Designing a minibinder against glycine cleavage system H protein

How does a small helical protein hold on to a surface where acidic side chains lie among nonpolar ones? Carboxylates are costly to take out of water unless they find partners, while nonpolar groups need a close fit. This is the problem posed by a patch of strands and loops on the glycine cleavage system H protein from Panagrolaimomorpha. All structures and binding changes here are computed predictions, not observations.

Target sequence: MFGTRAFMLLPISSKIVRINLINSYFQTARNCSTGRFYTKKHEWVMIKNEVGTVGISDYAQESLGDIVYVELPEIGGEVEKGDSVGTIESVKAASDVYTPLSGKIHEINENLADEPNIINKSPYEKGWLFKIVLSNSEELKDLMNEDAYQKFKQEEGDH

Starting binder, 84 residues: SEIKRQIVELFLATRAAAMPGQEAEIQAAEAAIEAKYGKEKGRKKVKDAKKAIKKKFREQYYKKFFPLLEAFLKEVRRRYGLHQ

The predicted pose of the binder on its target:
């Protein structure tokens, strides 16, 4: 392991600052939306304990049609916001999946190997794609909350 | 519905028929890149090559699938149009 240079500078101080920032954020935003955040490519992410769960929206799965194969990222891989990290194939088309946030892939949804159409049936619950440990929580500011996403969908001309 | 199920089966059969050779191409590309660049320097190049090979095979089975789907849907329209 040769890339240990930067993260060893202030481990205790970094941990304390990180915990305090996250704790303060949740306290301050208690009455705000705690739901999903969205990309313009129709991925969603939901954050819990610095781990983001990522999927595609109901609008995206409906547009794709019956999903028959999913390629997911490798666990332990490091990705940057906007990277293509996977592919969803349907009977109509294939679409890339772009990570909404930077981080390290922590978990993949193993159930999608045998039953990819879970994404069609339950895009926000059982049909999640991967989980990512965030490396830059400030990137959340670039994502749409639920209200902004609904307005974004309307502006794309789906009437 | 039965029509939707038949379309999914057609896709999966078409994909399965087109997949032979993909793993061998991936393994050959990985071996060649690692021989040329070494395992560590070649890691990203292997990742990119795998992605390109998978995309190539995906384009091939969609290219085969869409004409088959069109023919199937024409037969469905013919059959149900004759019953209208």
């Amino acid at each position: 392991m040769f890339g240990t240079r930067a993260f060893m500078l202030l481990p205790i101080s970094s941990k304390i600052v990180r915990i305090n920032l996250i704790n303060s954020y949740f306290q301050t935003a208690r009455n705000c939306s705690t739901g999903r955040f969205y990309t313009k490519k129709h991925e969603w992410v939901m954050i819990k304990n610095e781990v983001g769960t990522v999927g595609i929206s109901d609008y995206a799965q409906e547009s794709l049609g019956d999903i028959v194969y999913v390629e997911l990222p490798e666990i332990g891989g490091e990705v940057e916001k906007g990277d293509s990290v996977g592919t969803i194939e349907s009977v109509k088309a294939a679409s890339d999946v772009y990570t909404p946030l930077s981080g390290k892939i922590h978990e993949i949804n193993e159930n999608l190997a045998d039953e990819p159409n879970i994404i069609n049936k339950s895009p926000y619950e059982k049909g999640w794609l991967f989980k990512i440990v965030l490396s830059n929580s400030e990137e959340l500011k670039d994502l749409m909350n639920e209200d902004a996403y609904q307005k974004f969908k309307q502006e794309e001309g789906d009437h | 519905s039965e029509i939707k199920r038949q379309i999914v089966e057609l896709f999966l059969a078409t994909r399965a028929a087109a997949m032979p050779g993909q793993e061998a191409e991936i393994q050959a590309a990985e071996a060649a890149i690692e021989a040329k660049y070494g395992k560590e320097k070649g890691r990203k190049k292997v990742k990119d090559a795998k992605k390109a090979i998978k995309k190539k095979f995906r384009e091939q089975y969609y290219k085969k699938f869409f004409p088959l789907l069109e023919a199937f849907l024409k037969e469905v329209r013919r059959r149900y149009g004759l019953h209208q």

The binder meets the site with helices 1 and 2. Each trial makes a variant of the best design so far, the incumbent, and is ranked against it.

Trial 1. Q: On helix 1, the binder's R15 rests against target Y69 and forms a salt bridge with target E89. Could R15W cost the binder some of its grip? A: Yes, the predicted grip loosens greatly, and the starting design stays. The variant cannot be placed reliably on the target. Tryptophan offers a broad ring but no charge, so losing the salt bridge is a plausible cause.

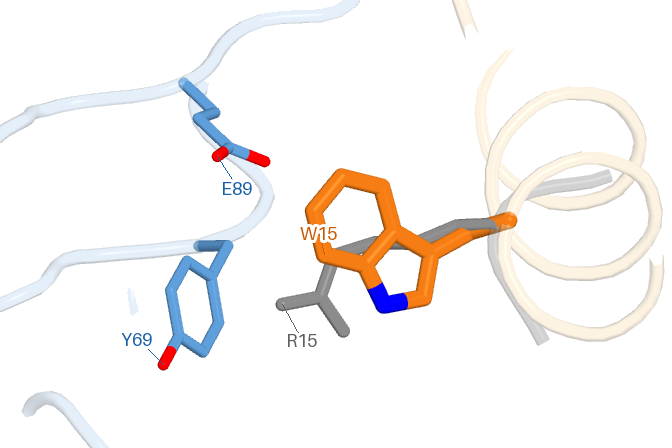
R15W beside target Y69 and E89, with the old side chain gray, the new one orange and the target's residues blue. The close-ups each come from a single predicted structure, whose polar contacts are dashed; a bond that most other predictions lack is treated as absent in the text.

Trial 2. Q: The binder's K55, on helix 2, makes no lasting contact with the target. Does K55R enhance binding? A: Yes, predicted binding improves, and the variant becomes the incumbent. R55 finds no regular partner here either, but binder K51 now leans on target S84, and binder R58 pairs with target D96. The benefit may therefore come indirectly, through its neighbors.

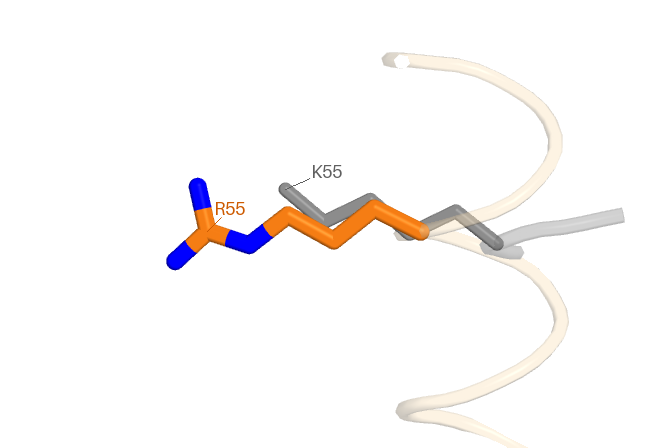
K55R, with no target residue near enough to draw.

Trial 3. Q: Binder R15 now hydrogen-bonds to target Y69, besides lying against it and pairing with target E89. We need a binder at least as good as the incumbent. Does R15I clear that bar? A: No, it is predicted to fall far short and is set aside. No trustworthy bound arrangement emerges. Short, branched and uncharged, isoleucine presumably cannot replace arginine's reach toward the carboxylate.

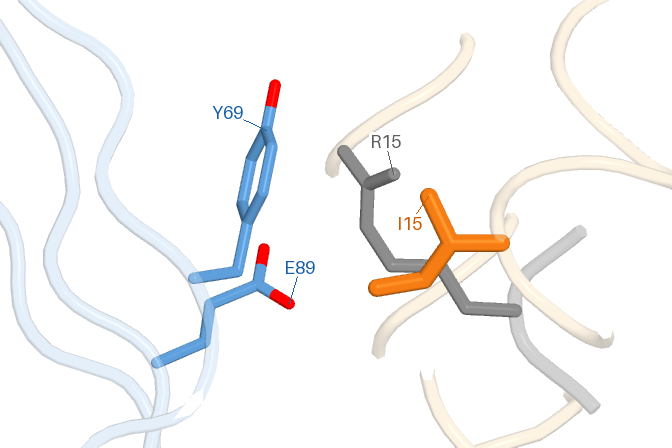
R15I with target Y69 and E89.

Trial 4. Q: On the binder's helix 2, K44 has no settled partner, while K51 touches target S84 and hydrogen-bonds to its backbone. What do K44R and K51N together do to binding strength? A: Computed binding strength increases, and both substitutions are carried forward. R44 forms salt bridges with target E80 and D83, N51 only grazes target S84, and binder R15 loses its hydrogen bond to target Y69. The new charge pairing could outweigh those losses, but this trial cannot divide the credit.

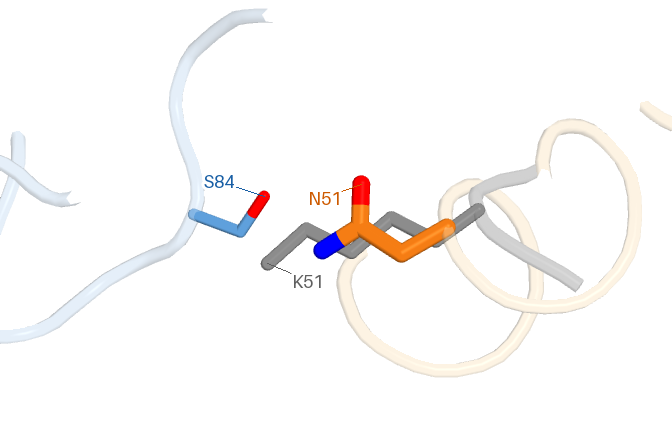
K51N with target S84.

Trial 5. Q: The binder's E30, on helix 1, does not engage the target. Could reversing its charge with E30K loosen the grip? A: No, the modelled grip stays about as before, and the incumbent is retained. K30 is also unengaged, and binder R58 stops resting against target E89. Extra positive charge seems to offer little without an acidic partner in reach.

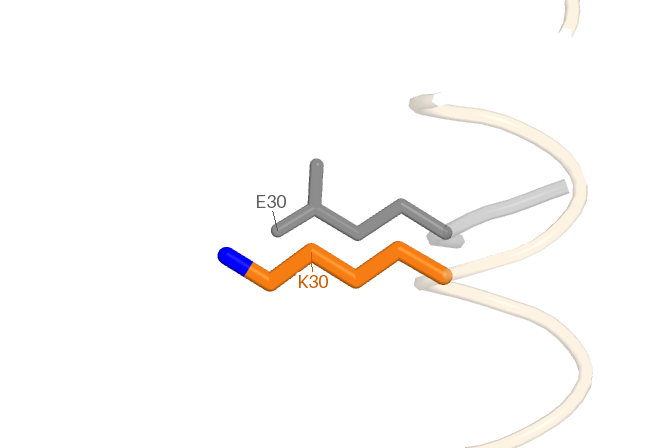
E30K, with no target residue close enough to show.

Trial 6. Q: On helix 2, binder K54 lies along target E71 and forms a salt bridge with it. Does K54D enhance binding? A: No, it reduces predicted binding, so lysine stays. D54 puts a negative charge close to target E71. The cost could come from the lost attraction, the new repulsion or both.

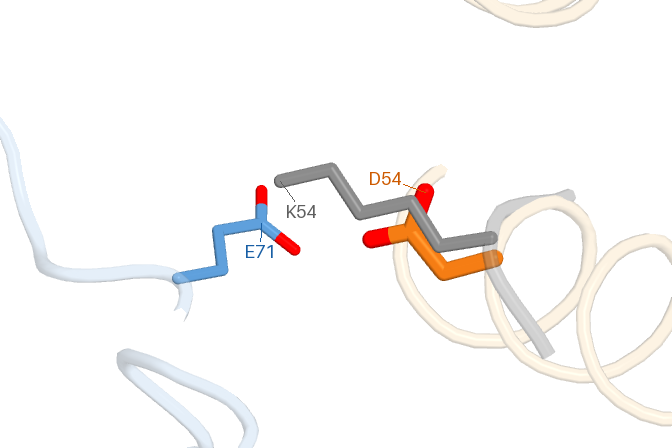
K54D with target E71.

Trial 7. Q: R15M replaces the binder arginine that meets target Y69 and E89 with methionine. Does this variant at least match the incumbent? A: No, its predicted binding is far weaker, and it is dropped. Its position on the target is uncertain. Since methionine is long and flexible but neutral, the result suggests that a pliable chain alone cannot stand in for arginine.

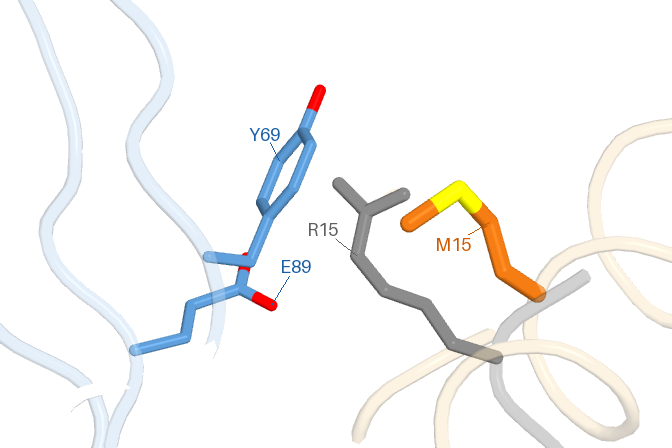
R15M with target Y69 and E89.

Trial 8. Q: Binder K47, on helix 2, hydrogen-bonds to the backbone of target E78 and pairs with target D83. How does K47F affect binding strength? A: Predicted strength increases, giving a new incumbent. F47 lies against target D83. Elsewhere, binder L12 settles against target Y69 and binder R15 against target E89, while binder R58 loses its packing there. A ring is no obvious partner for a carboxylate, so the gain may reflect better seating of the whole interface.

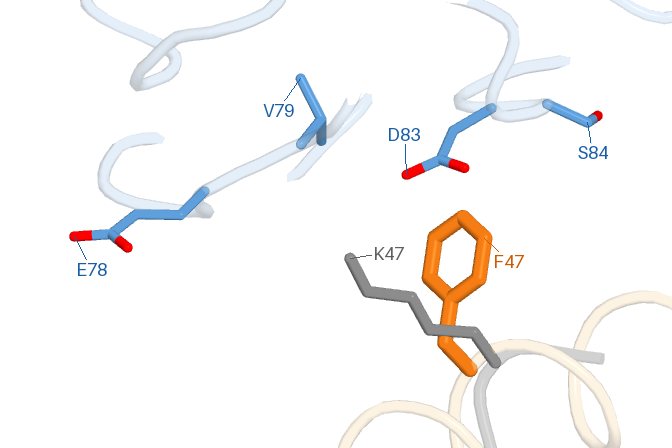
K47F with target E78, V79, D83 and S84.

Trial 9. Q: Binder R15 now presses against both target Y69 and E89, keeping its salt bridge. Could R15V cost some grip? A: Yes, the computed grip loosens sharply, and the incumbent stands. There is no dependable complex to inspect, but valine probably lacks both the length and the charge this position needs.

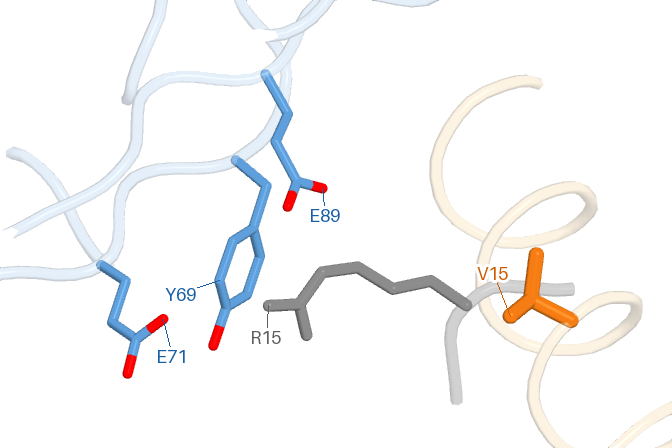
R15V with target Y69, E71 and E89.

Trial 10. Q: K54G removes the binder side chain that touches and pairs with target E71. Does it enhance binding? A: No, predicted binding is essentially unaltered, and the substitution is not adopted. G54 has no hold on the target, and binder R15 no longer nestles against target E89. The salt bridge at position 54 thus appears dispensable, which points to repulsion as the trouble with K54D.

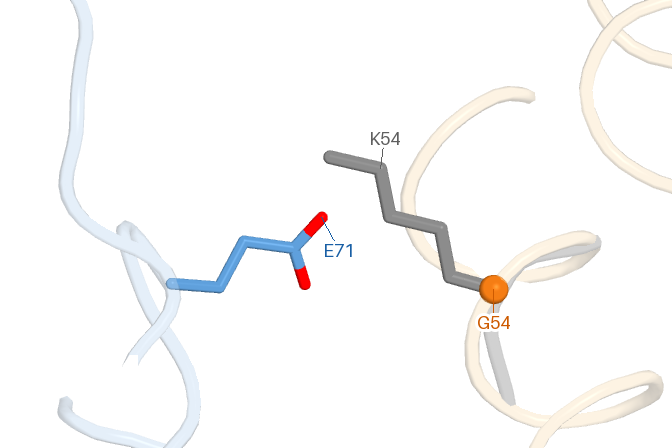
K54G with target E71.

Trial 11. Q: R15W is now made in the present incumbent, where binder R15 contacts target Y69 and pairs with target E89. Does the variant bind at least as well? A: No, the prediction again falls far short, and arginine stays. The binding mode remains unresolved. The substitutions accumulated on helix 2 apparently cannot make up for losing this arginine.

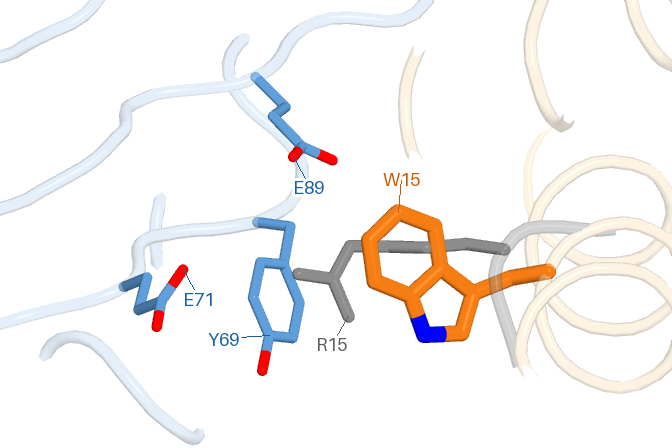
R15W with target Y69, E71 and E89.

Trial 12. Q: Binder G21, in helix 1, has no consistent contact with the target. What is the impact of G21K? A: Modelled binding strength is about the same, so the incumbent is kept. K21 gains no partner. As with E30K, the added charge is probably too remote to matter.

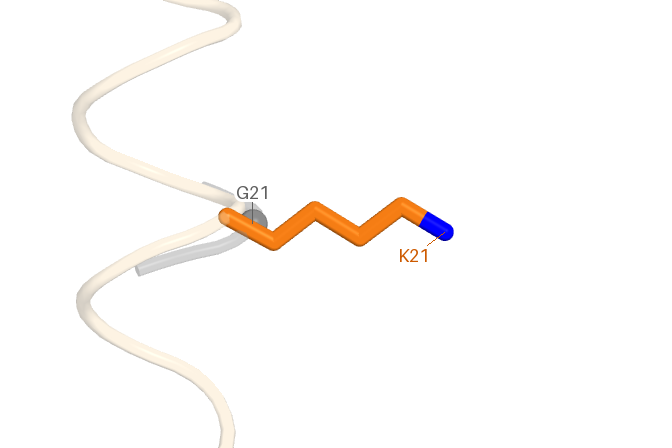
G21K, with no target residue within drawing range.

Trial 13. Q: On helix 1, binder I7 sits against target V91. Could I7F weaken the grip? A: Yes, the predicted grip is much looser, and isoleucine stays. F7 fails to keep that contact, and binder L12 parts from target Y69. Both side chains are nonpolar, so shape is the likely issue: the larger, flat ring may not fit where isoleucine does.

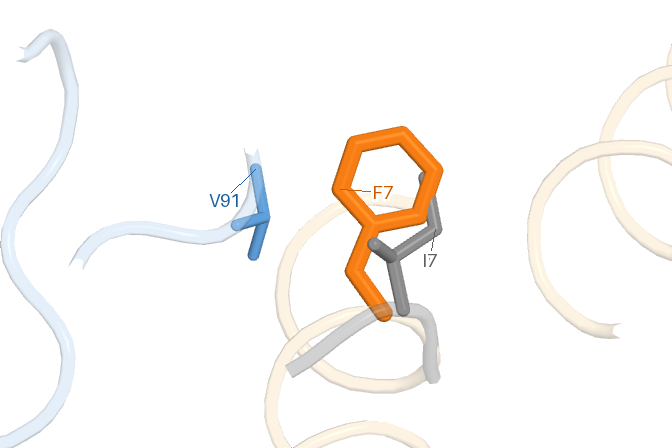
I7F with target V91.

Trial 14. Q: On helix 2, binder R44 pairs with target E80 and D83. Binder Y62 hydrogen-bonds to the backbone of target S90 and A93 and covers target A93 and A94. Do R44N and Y62T together enhance binding? A: No, they greatly reduce predicted binding, and neither is kept. Neither new residue holds on to the target, and a salt bridge that binder R55 makes with target D96 in the incumbent also disappears. Both shorter side chains probably lack the reach, though their shares of the loss cannot be separated.

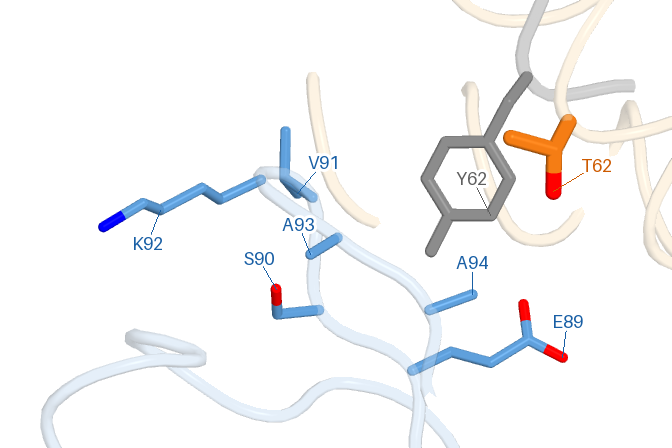
Y62T with target E89, S90, V91, K92, A93 and A94.

Trial 15. Q: R44K returns lysine to the binder position that bridges target E80 and D83. Is this variant at least the incumbent's equal? A: No, it is computed to bind far less well, so arginine remains. K44 pairs with target D83 alone. Binder F47 gains contact with target S84, but packing is lost between binder F11 and target V91, and between binder R15 and target E89. Positive charge alone seems insufficient, and arginine's broad guanidinium group may be what spans the neighboring acids.

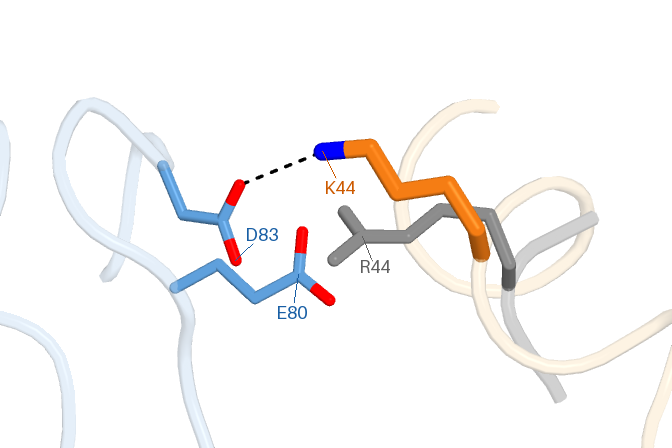
R44K with target E80 and D83.

The best design overall carries K44R, K47F, K51N and K55R. It is predicted to bind far better than the start, and its interface is modelled with confidence.

Final sequence: SEIKRQIVELFLATRAAAMPGQEAEIQAAEAAIEAKYGKEKGRRKVFDAKNAIKRKFREQYYKKFFPLLEAFLKEVRRRYGLHQ

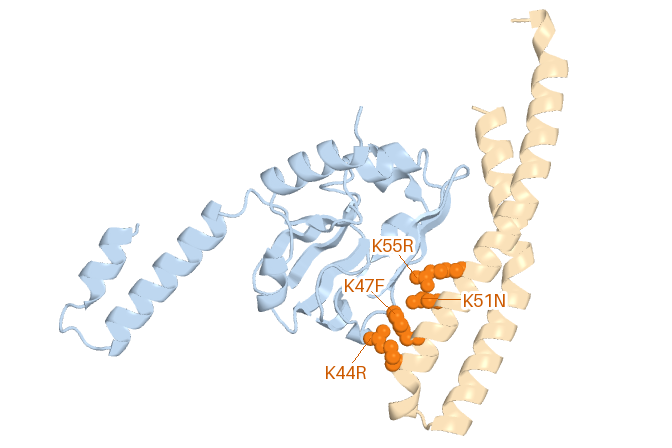
The whole final complex, with the target pale blue, the binder pale orange and the side chains that differ from the start as orange spheres.

What, then, does this target want from a binder? The predictions favor arginine at binder position 15, against target Y69 and E89, and at position 44, facing target E80 and D83. They also prefer phenylalanine to lysine at 47, and arginine to lysine at 55, which in the final model joins binder R58 in pairing with target D96.

Around target V91, they favor isoleucine at binder position 7, accompanied by F11 and F65. Binder Y61 hydrogen-bonds to target E89, while binder N51 and Y62 bond to the target's backbone. Of these residues, only I7 is tested on its own.

The predictions argue against nonpolar replacements at binder position 15, lysine at 44, phenylalanine at 7, and shortening 44 and 62 together. Position 54 can give up its positive charge but should not present an acid to target E71, and lysines added away from the interface bring no expected gain.